Side-chain replacements in a minibinder against a DUF2203 family protein

The target was a DUF2203 family protein from Acidobacteriota.

Target sequence: MPQRNPNQQKPRIFTLEEARQLVPWLMEASREAEARVFEIQQKAKDTRGAQTRSQRIIQYWAETVTKLGAEPKQPFTVDFDSGKDYFCWEYPEEDIYFRHDYHLGYAGRYRIEDSE

Starting binder sequence: KNFLTKEEKEKLRKLAEEYGPEASILVDAFIEVVEEIEEELEEEEEEEDEEEEEEAREIVISGLKVLKKLWKGYSKELREFIEELIKRLA

Computed backbone of the complex, before any changes:
């Protein structure tokens, strides 16, 4: 009888290919969220209301990123746990070009080597 | 308030599954966010929440537009269903 793989309780870990497959959605979702926030700020009669509405849009963007298994940072930066560091994407980057150590954050980004 | 019916959610998942596992993952995440939005609105009973409902509707529409644009070249049935949902919500 074939045996199913036991339920895996491991943290969400991405290969580079898996993370790159999400970039088209990240591009379009981040573009849409940014455009909506810009429109709200341009048309706002009330600065507090505009801030609250903008924050909700960013919140729902971040919640969706989280449900995809990635880690949203400042809009619109996303980290993908690789198992040893983070692959790092930031709107409007067209692919994943960078990574950084777990403890350095965005400021420690360096380019992924082409030979990898 | 429910922006998508149970039947609409089931159809969206089914069509995405037919397209592929990545589409399934994206649609599942989208529907989960929509359900959280719907739950948040259910907890509010006051009429001054019309602005919040409109904001939520636009977020749901924006999410559908993103999915539609991603898949415009491959699944006519999925794209057309998403377009129907956008029109109904607008």
């Amino acid at each position: 009888m074939p045996q199913r793989n036991p339920n895996q309780q491991k943290p969400r870990i991405f290969t580079l290919e898996e993370a790159r497959q999400l970039v088209p959605w990240l591009m379009e979702a981040s573009r849409e969220a940014e455009a909506r926030v810009f429109e709200i700020q341009q048309k706002a009669k009330d600065t507090r209301g505009a801030q609250t509405r903008s924050q909700r849009i960013i919140q729902y963007w971040a919640e969706t990123v989280t449900k995809l298994g990635a880690e949203p940072k400042q809009p619109f930066t996303v980290d993908f746990d690789s198992g040893k560091d983070y692959f790092c994407w930031e709107y409007p980057e067209e692919d994943i070009y960078f990574r950084h150590d777990y403890h350095l954050g965005y400021a420690g980004r360096y380019r992924i080597e082409d030979s990898e | 308030k429910n922006f998508l019916t149970k039947e609409e959610k089931e159809k969206l998942r089914k069509l995405a599954e037919e397209y592929g596992p990545e589409a399934s993952i994206l649609v599942d995440a989208f529907i989960e966010v929509v359900e959280e939005i719907e739950e948040e609105l259910e907890e509010e009973e006051e009429e001054e929440d019309e602005e919040e409902e409109e904001e939520a509707r636009e977020i749901v529409i924006s999410g559908l537009k993103v999915l539609k644009k991603l898949w415009k070249g491959y699944s006519k049935e999925l794209r057309e269903f998403i377009e129907e949902l956008i029109k109904r919500l607008a």

All structures and outcomes here were predicted computationally, and none was checked by experiment.

The first variant put arginine in place of Glu22, proline in place of Glu40 and threonine in place of Ile59 in the starting binder, the initial baseline. The modelled interaction got much weaker, and no reliable binding arrangement emerged. Glu22 had rested against target Gln21, Glu40 had hydrogen-bonded to target Tyr60, and Ile59 had covered target Ile57 and Tyr60. Proline may have disturbed the binder's second helix, though its effect was not isolated.

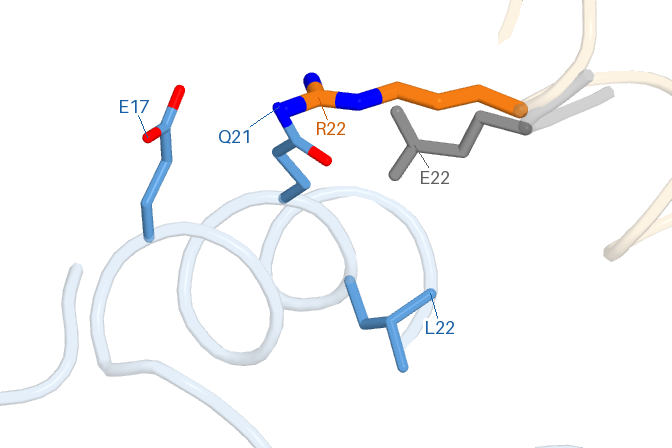
Arginine in place of Glu22, overlaid on the baseline pose near target Glu17, Gln21 and Leu22, with the old side chain gray, the new one orange and the target blue. The close-ups each come from a single predicted structure, whose polar contacts are dashed; the text counts only contacts that most of the models share.

With methionine in place of Glu32, leucine in place of Glu36 and serine in place of Glu40, the modelled interface deteriorated sharply. Binder Glu32 and Glu36 had formed salt bridges with target Lys67, which their uncharged successors only grazed, and serine lost the hydrogen bond to target Tyr60. Leaving the lysine without an acidic partner was a plausible cost.

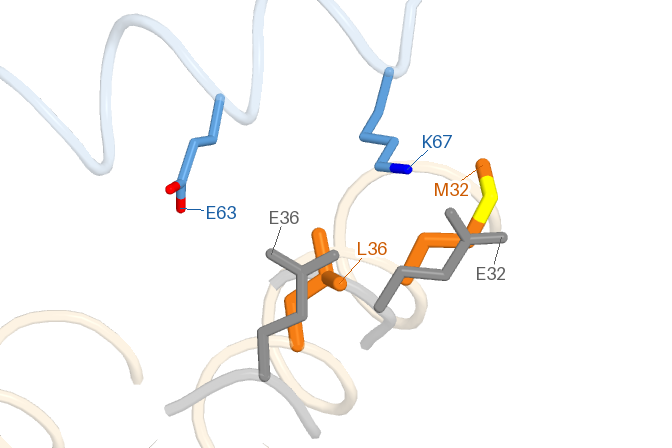
Leucine in place of Glu36 and methionine in place of Glu32, with target Glu63 and Lys67.

Isoleucine in place of Glu22, aspartate in place of Glu51 and alanine in place of Val66 made the modelled interaction far weaker. Ile22 hardly reached target Gln21, and Asp51 lost a faint contact with target Arg53. Ala66 kept target Glu28 and Ala29 but exchanged target Glu32 for Trp25. The salt bridge from binder Glu55 to target Arg56 also vanished, so several small losses may have added up.

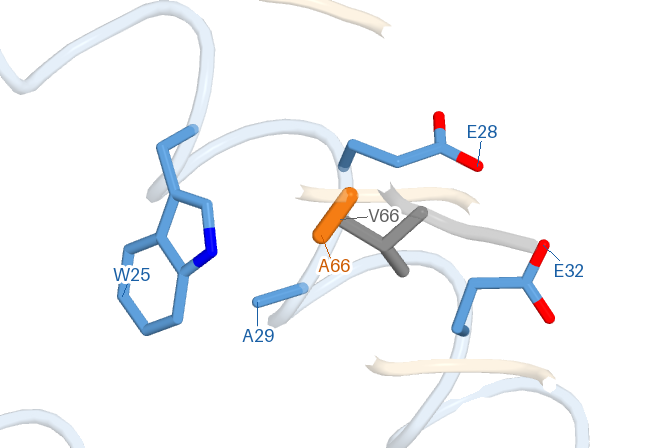
Alanine in place of Val66, with target Trp25, Glu28, Ala29 and Glu32.

Next came aspartate in place of Glu32, lysine in place of Glu58 and tyrosine in place of Lys69, and the modelled interface deteriorated greatly. Asp32 still paired with target Lys67. Lys58 brought a positive charge beside target Arg36, formerly a salt-bridge partner, although it found target Glu39. Tyr69 lay against target Glu28 but could not reproduce lysine's charge pairing. The binder also shifted, losing packing at target Gln21, Glu63 and Leu68.

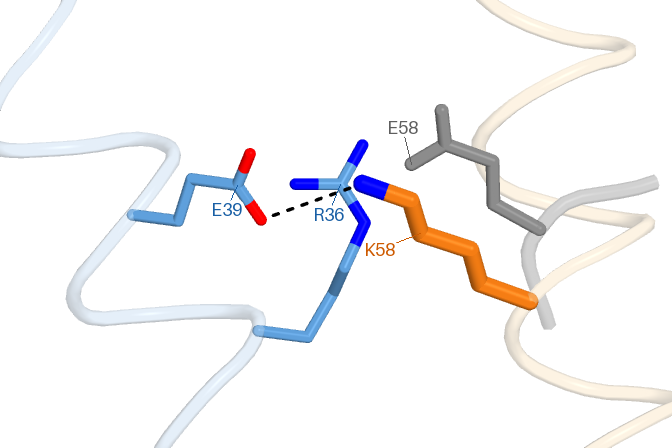
Lysine in place of Glu58, with target Arg36 and Glu39.

A variant with glutamine in place of Ala29, aspartate in place of Glu55 and valine in place of Ile59 gave a much weaker modelled interaction. Position 29 moved from target Leu68 to Lys67. Asp55 held target Arg53 but not Arg56, and Val59 held target Tyr60 but not Ile57, consistent with their shorter reach. Binder Val33 also came away from target Glu63 and Thr64.

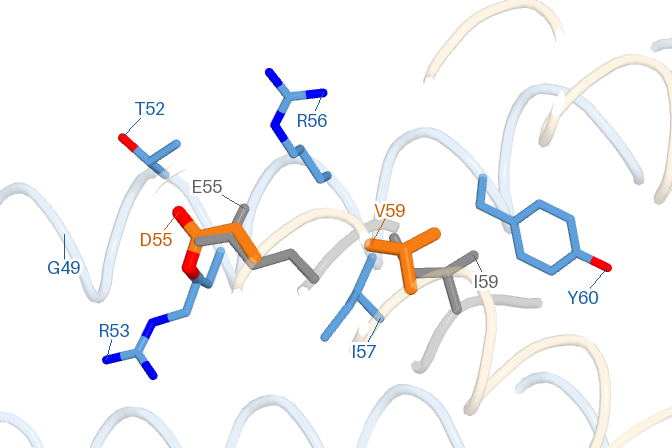
Aspartate in place of Glu55 and valine in place of Ile59, with target Arg53, Arg56, Ile57 and Tyr60.

With phenylalanine in place of both Glu32 and Val66, and aspartate in place of Glu52, the modelled interaction got far weaker. The binder could no longer be placed reliably. Its Glu32 had paired with target Lys67, Glu52 had brushed target Arg56, and Val66 had nestled against target Glu28, Ala29 and Glu32. A lost salt bridge and a bulky ring against the target helix may both have contributed.

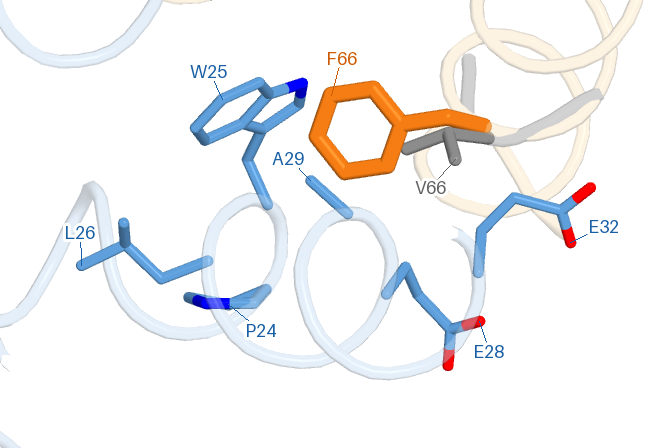
Phenylalanine in place of Val66, overlaid on the baseline pose near target Trp25, Glu28, Ala29 and Glu32.

Methionine in place of Leu26, valine in place of Ala29 and aspartate in place of Glu51 caused a large deterioration of the modelled interface. Met26 stayed on target Trp25 but left Leu68, and Asp51 had no stable partner. Val29 touched target Thr64 and Lys67 as well as Leu68. The branched valine may have crowded a tight spot, but the contacts did not clearly explain so large a drop.

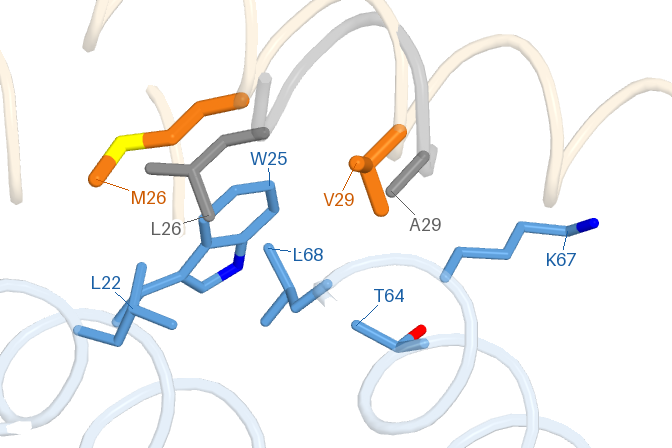
Valine in place of Ala29 and methionine in place of Leu26, with target Trp25, Thr64, Lys67 and Leu68.

Glutamine in place of both Glu22 and Glu55, with alanine in place of Val33, left the modelled interaction much weaker. Val33 had spanned target Tyr60, Glu63, Thr64 and Lys67, and the smaller alanine held none of them. Neutral Gln55 stayed against target Arg53 but lost the salt bridges to it and Arg56, while Gln22 only skimmed the target. Binder Ser62 also parted from target Glu32.

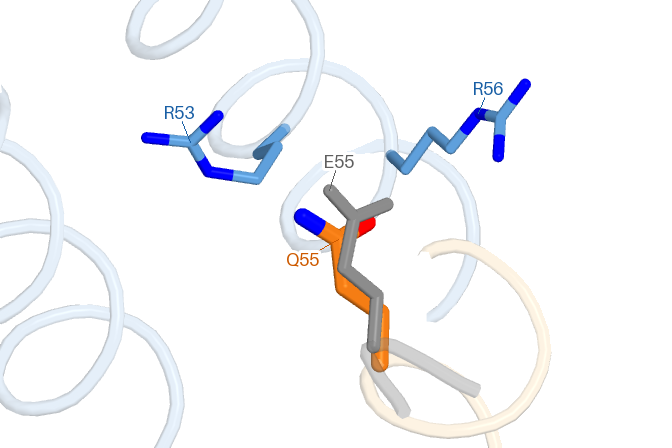
Glutamine in place of Glu55, with target Arg53 and Arg56.

Another variant carried lysine in place of both Leu26 and Glu52, and proline in place of Glu51. The modelled interface deteriorated severely, leaving no dependable arrangement. Leu26 had lain on target Trp25 and Leu68, a nonpolar patch probably ill suited to a charge. Lys52 may also have repelled target Arg56, and proline may have strained the third helix.

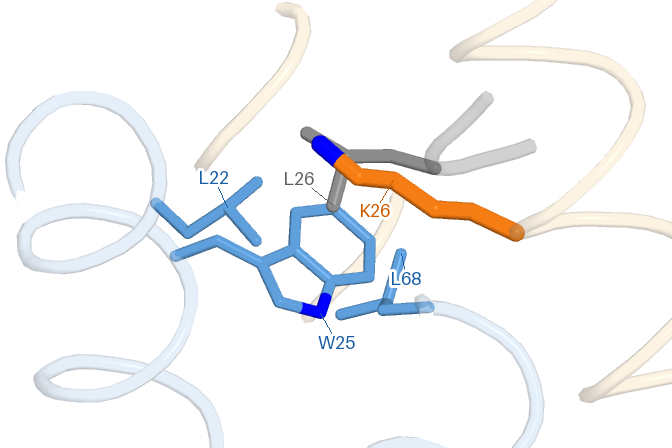
Lysine in place of Leu26, with target Leu22, Trp25 and Leu68.

Histidine in place of Ile25, tyrosine in place of Glu40 and glutamine in place of Leu67 left the modelled interaction about the same, so the starting binder remained the baseline. Binder positions 25 and 67 made only glancing contacts before and after. Tyr40 gave up the hydrogen bond to target Tyr60, suggesting that this bond was dispensable.

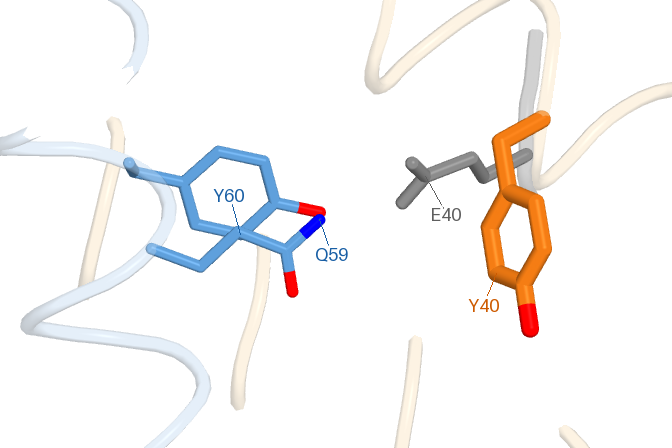
Tyrosine in place of Glu40, with target Gln59 and Tyr60.

With threonine in place of Glu22, methionine in place of Glu44 and leucine in place of Ile82, the modelled interface improved, and this variant became the baseline. Thr22, with its short hydroxyl-bearing side chain, kept the packing against target Gln21 and added a hydrogen bond to it. Binder Leu26 also reached target Leu22. Met44, in a loop, and Leu82, in the fourth helix, had no lasting target contact, though indirect contributions could not be excluded.

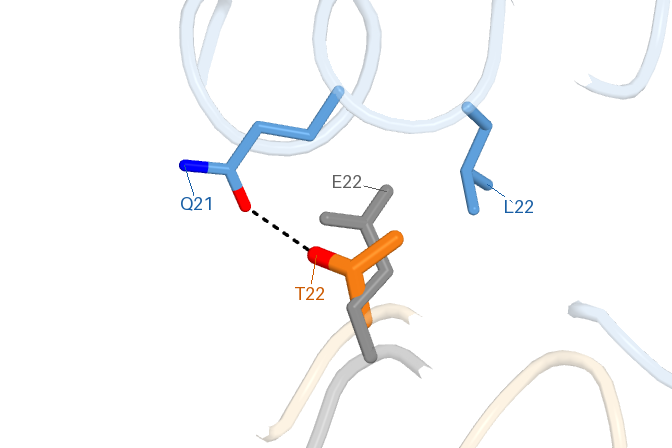
Threonine in place of Glu22, with target Gln21 and Leu22.

Valine in place of Ile25, proline in place of Glu58 and methionine in place of Ser62 made no appreciable difference to the modelled interface and were not kept. Val25 remained marginal, and Pro58 lost the salt bridge to target Arg36. Met62 could not keep serine's hydrogen bond to target Glu32 but extended to target Ile57 and Tyr60. That tyrosine gained binder Val33 while losing Ile37 and Glu40, so gains and losses may have cancelled.

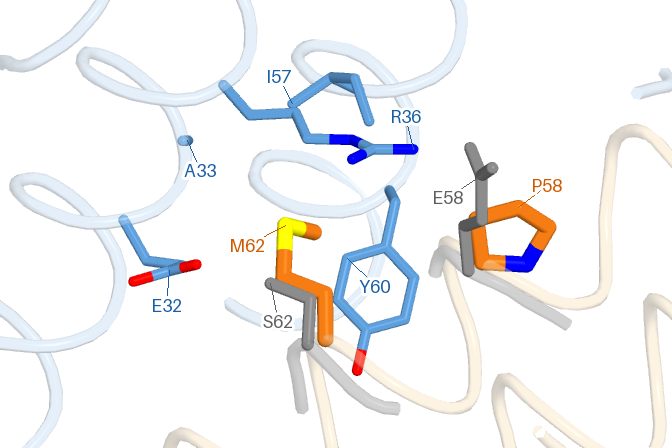
Methionine in place of Ser62 and proline in place of Glu58, with target Glu32, Arg36, Ile57 and Tyr60.

After methionine in place of Glu58, histidine in place of Ile59 and valine in place of Ser62, the modelled interaction was essentially unchanged, and the baseline stood. His59 still rested on target Tyr60, and Val62 on target Glu32, though without a hydrogen bond. Met58 lost the salt bridge to target Arg36, but binder Glu55 took it up while leaving target Arg56, perhaps compensating in part.

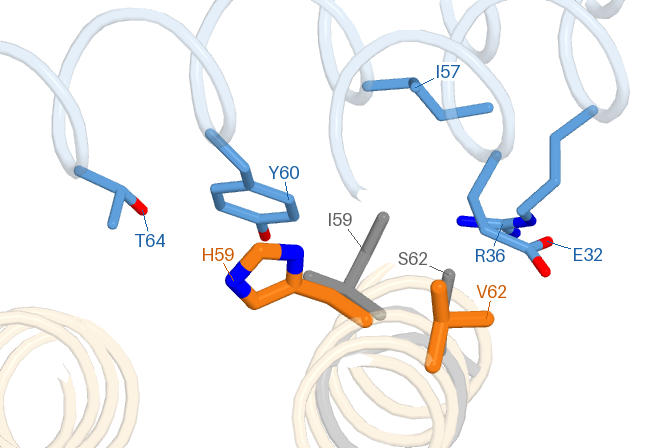
Histidine in place of Ile59 and valine in place of Ser62, with target Glu32, Arg36, Ile57 and Tyr60.

Glutamate in place of Ile25, isoleucine in place of Leu26 and valine in place of Leu70 made the modelled interaction stronger, and all three entered the baseline. Glu25 turned a faint contact with target Arg12, a loop residue, into a salt bridge. Ile26 kept target Leu22 and Trp25 but released Leu68, and Val70 added target Glu28 to Pro24 and Trp25. Binder Val33 also regained target Tyr60. The new charge pair was a plausible contributor, but it was not isolated.

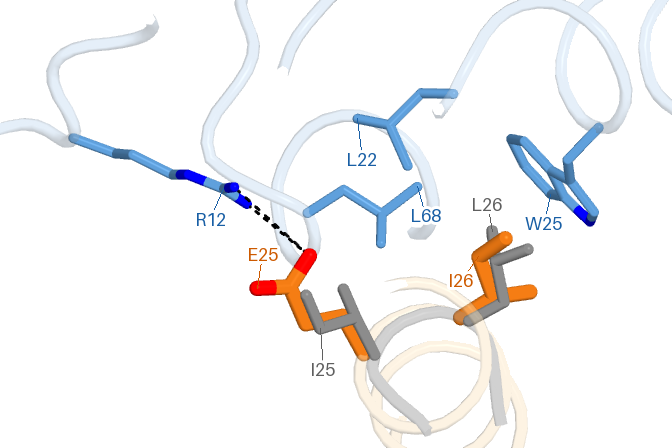
Isoleucine in place of Leu26 and glutamate in place of Ile25, with target Arg12, Leu22, Trp25 and Leu68.

With glutamate in place of Thr22, aspartate in place of Glu32 and lysine in place of Glu58, the modelled interface held roughly level, and the baseline was retained. The hydrogen bond to target Gln21 and these positions' salt bridges to target Lys67 and Arg36 disappeared, so the contacts did not explain the tolerance. Asp32 and Lys58 had earlier accompanied Tyr69 in a large drop, which cast suspicion on losing Lys69, although the baselines differed.

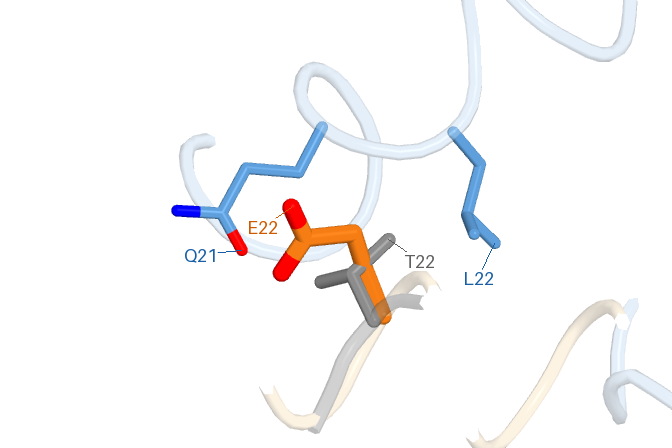
Glutamate in place of Thr22, with target Gln21 and Leu22.

Histidine in place of Glu58, phenylalanine in place of Ile59 and isoleucine in place of Val70 gave a modelled interaction of similar strength and were not carried forward. His58 leaned on target Arg36 without a salt bridge, Phe59 stayed on target Tyr60, and Ile70 lost target Pro24. New salt bridges from binder Glu51 to target Arg53 and from binder Glu55 to target Arg36 may have offset the losses.

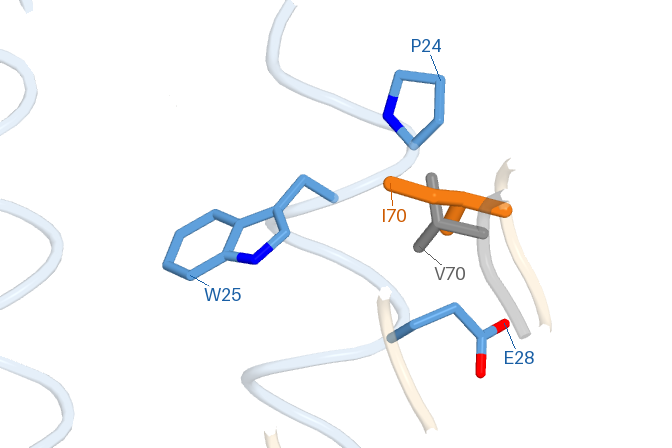
Isoleucine in place of Val70, with target Pro24, Trp25 and Glu28.

Lysine in place of Glu17, isoleucine in place of Glu25 and aspartate in place of Glu32 left the modelled interface much as it was, and the baseline stayed. Binder position 17 had no stable target partner either way, and Asp32 touched target Lys67 without a salt bridge. Ile25 traded the pairing with target Arg12 for packing against target Leu68, suggesting that the pairing was not essential.

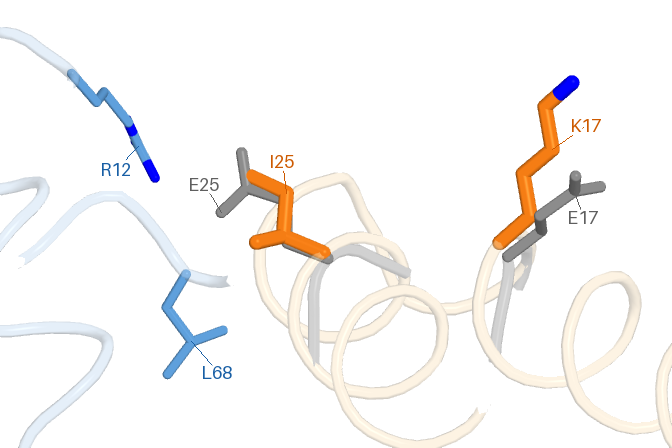
Isoleucine in place of Glu25 and lysine in place of Glu17, with target Arg12 and Leu68.

The best design carried Thr22, Glu25, Ile26, Met44, Val70 and Leu82. Its modelled interaction was far stronger than the starting binder's, and its interface was predicted with confidence.

Final binder sequence: KNFLTKEEKEKLRKLAEEYGPTASEIVDAFIEVVEEIEEELEEMEEEEDEEEEEEAREIVISGLKVLKKVWKGYSKELREFLEELIKRLA

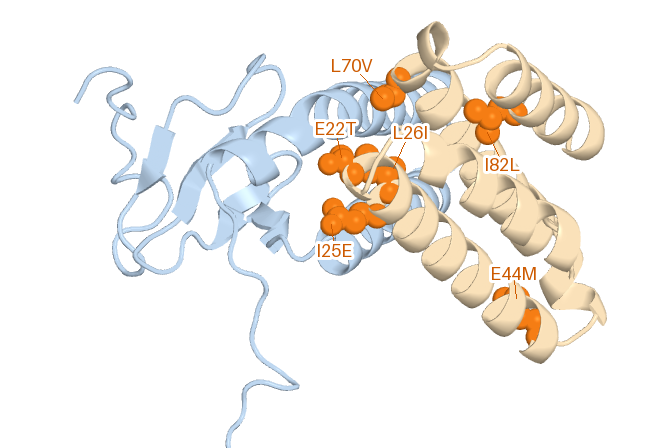
The final complex, with the target pale blue, the binder pale orange and the side chains that differ from the start as orange spheres.

The predictions favored a binder whose second and third helices laid compact nonpolar side chains on the target: Ile26 on target Leu22 and Trp25, Ala29 on target Lys67 and Leu68, Val33 and Ile59 on target Tyr60, and Val66 and Val70 around target Trp25 and Glu28. Around these they favored complementary charges, with binder Glu32 and Glu36 facing target Lys67, Glu55 facing target Arg53 and Arg56, and Lys69 facing target Glu28. Thr22 beside target Gln21 and Glu25 beside target Arg12 belonged to improved variants but appeared replaceable, and binder positions 40, 58, 59 and 62 tolerated some variety.

The predictions disfavored variants that put a charge at binder position 26, enlarged Ala29, shrank Val33, resized Val66, shortened or neutralized Glu55, replaced Lys69 or removed both acids facing target Lys67. Because replacements always came in groups, each of these preferences remained an inference.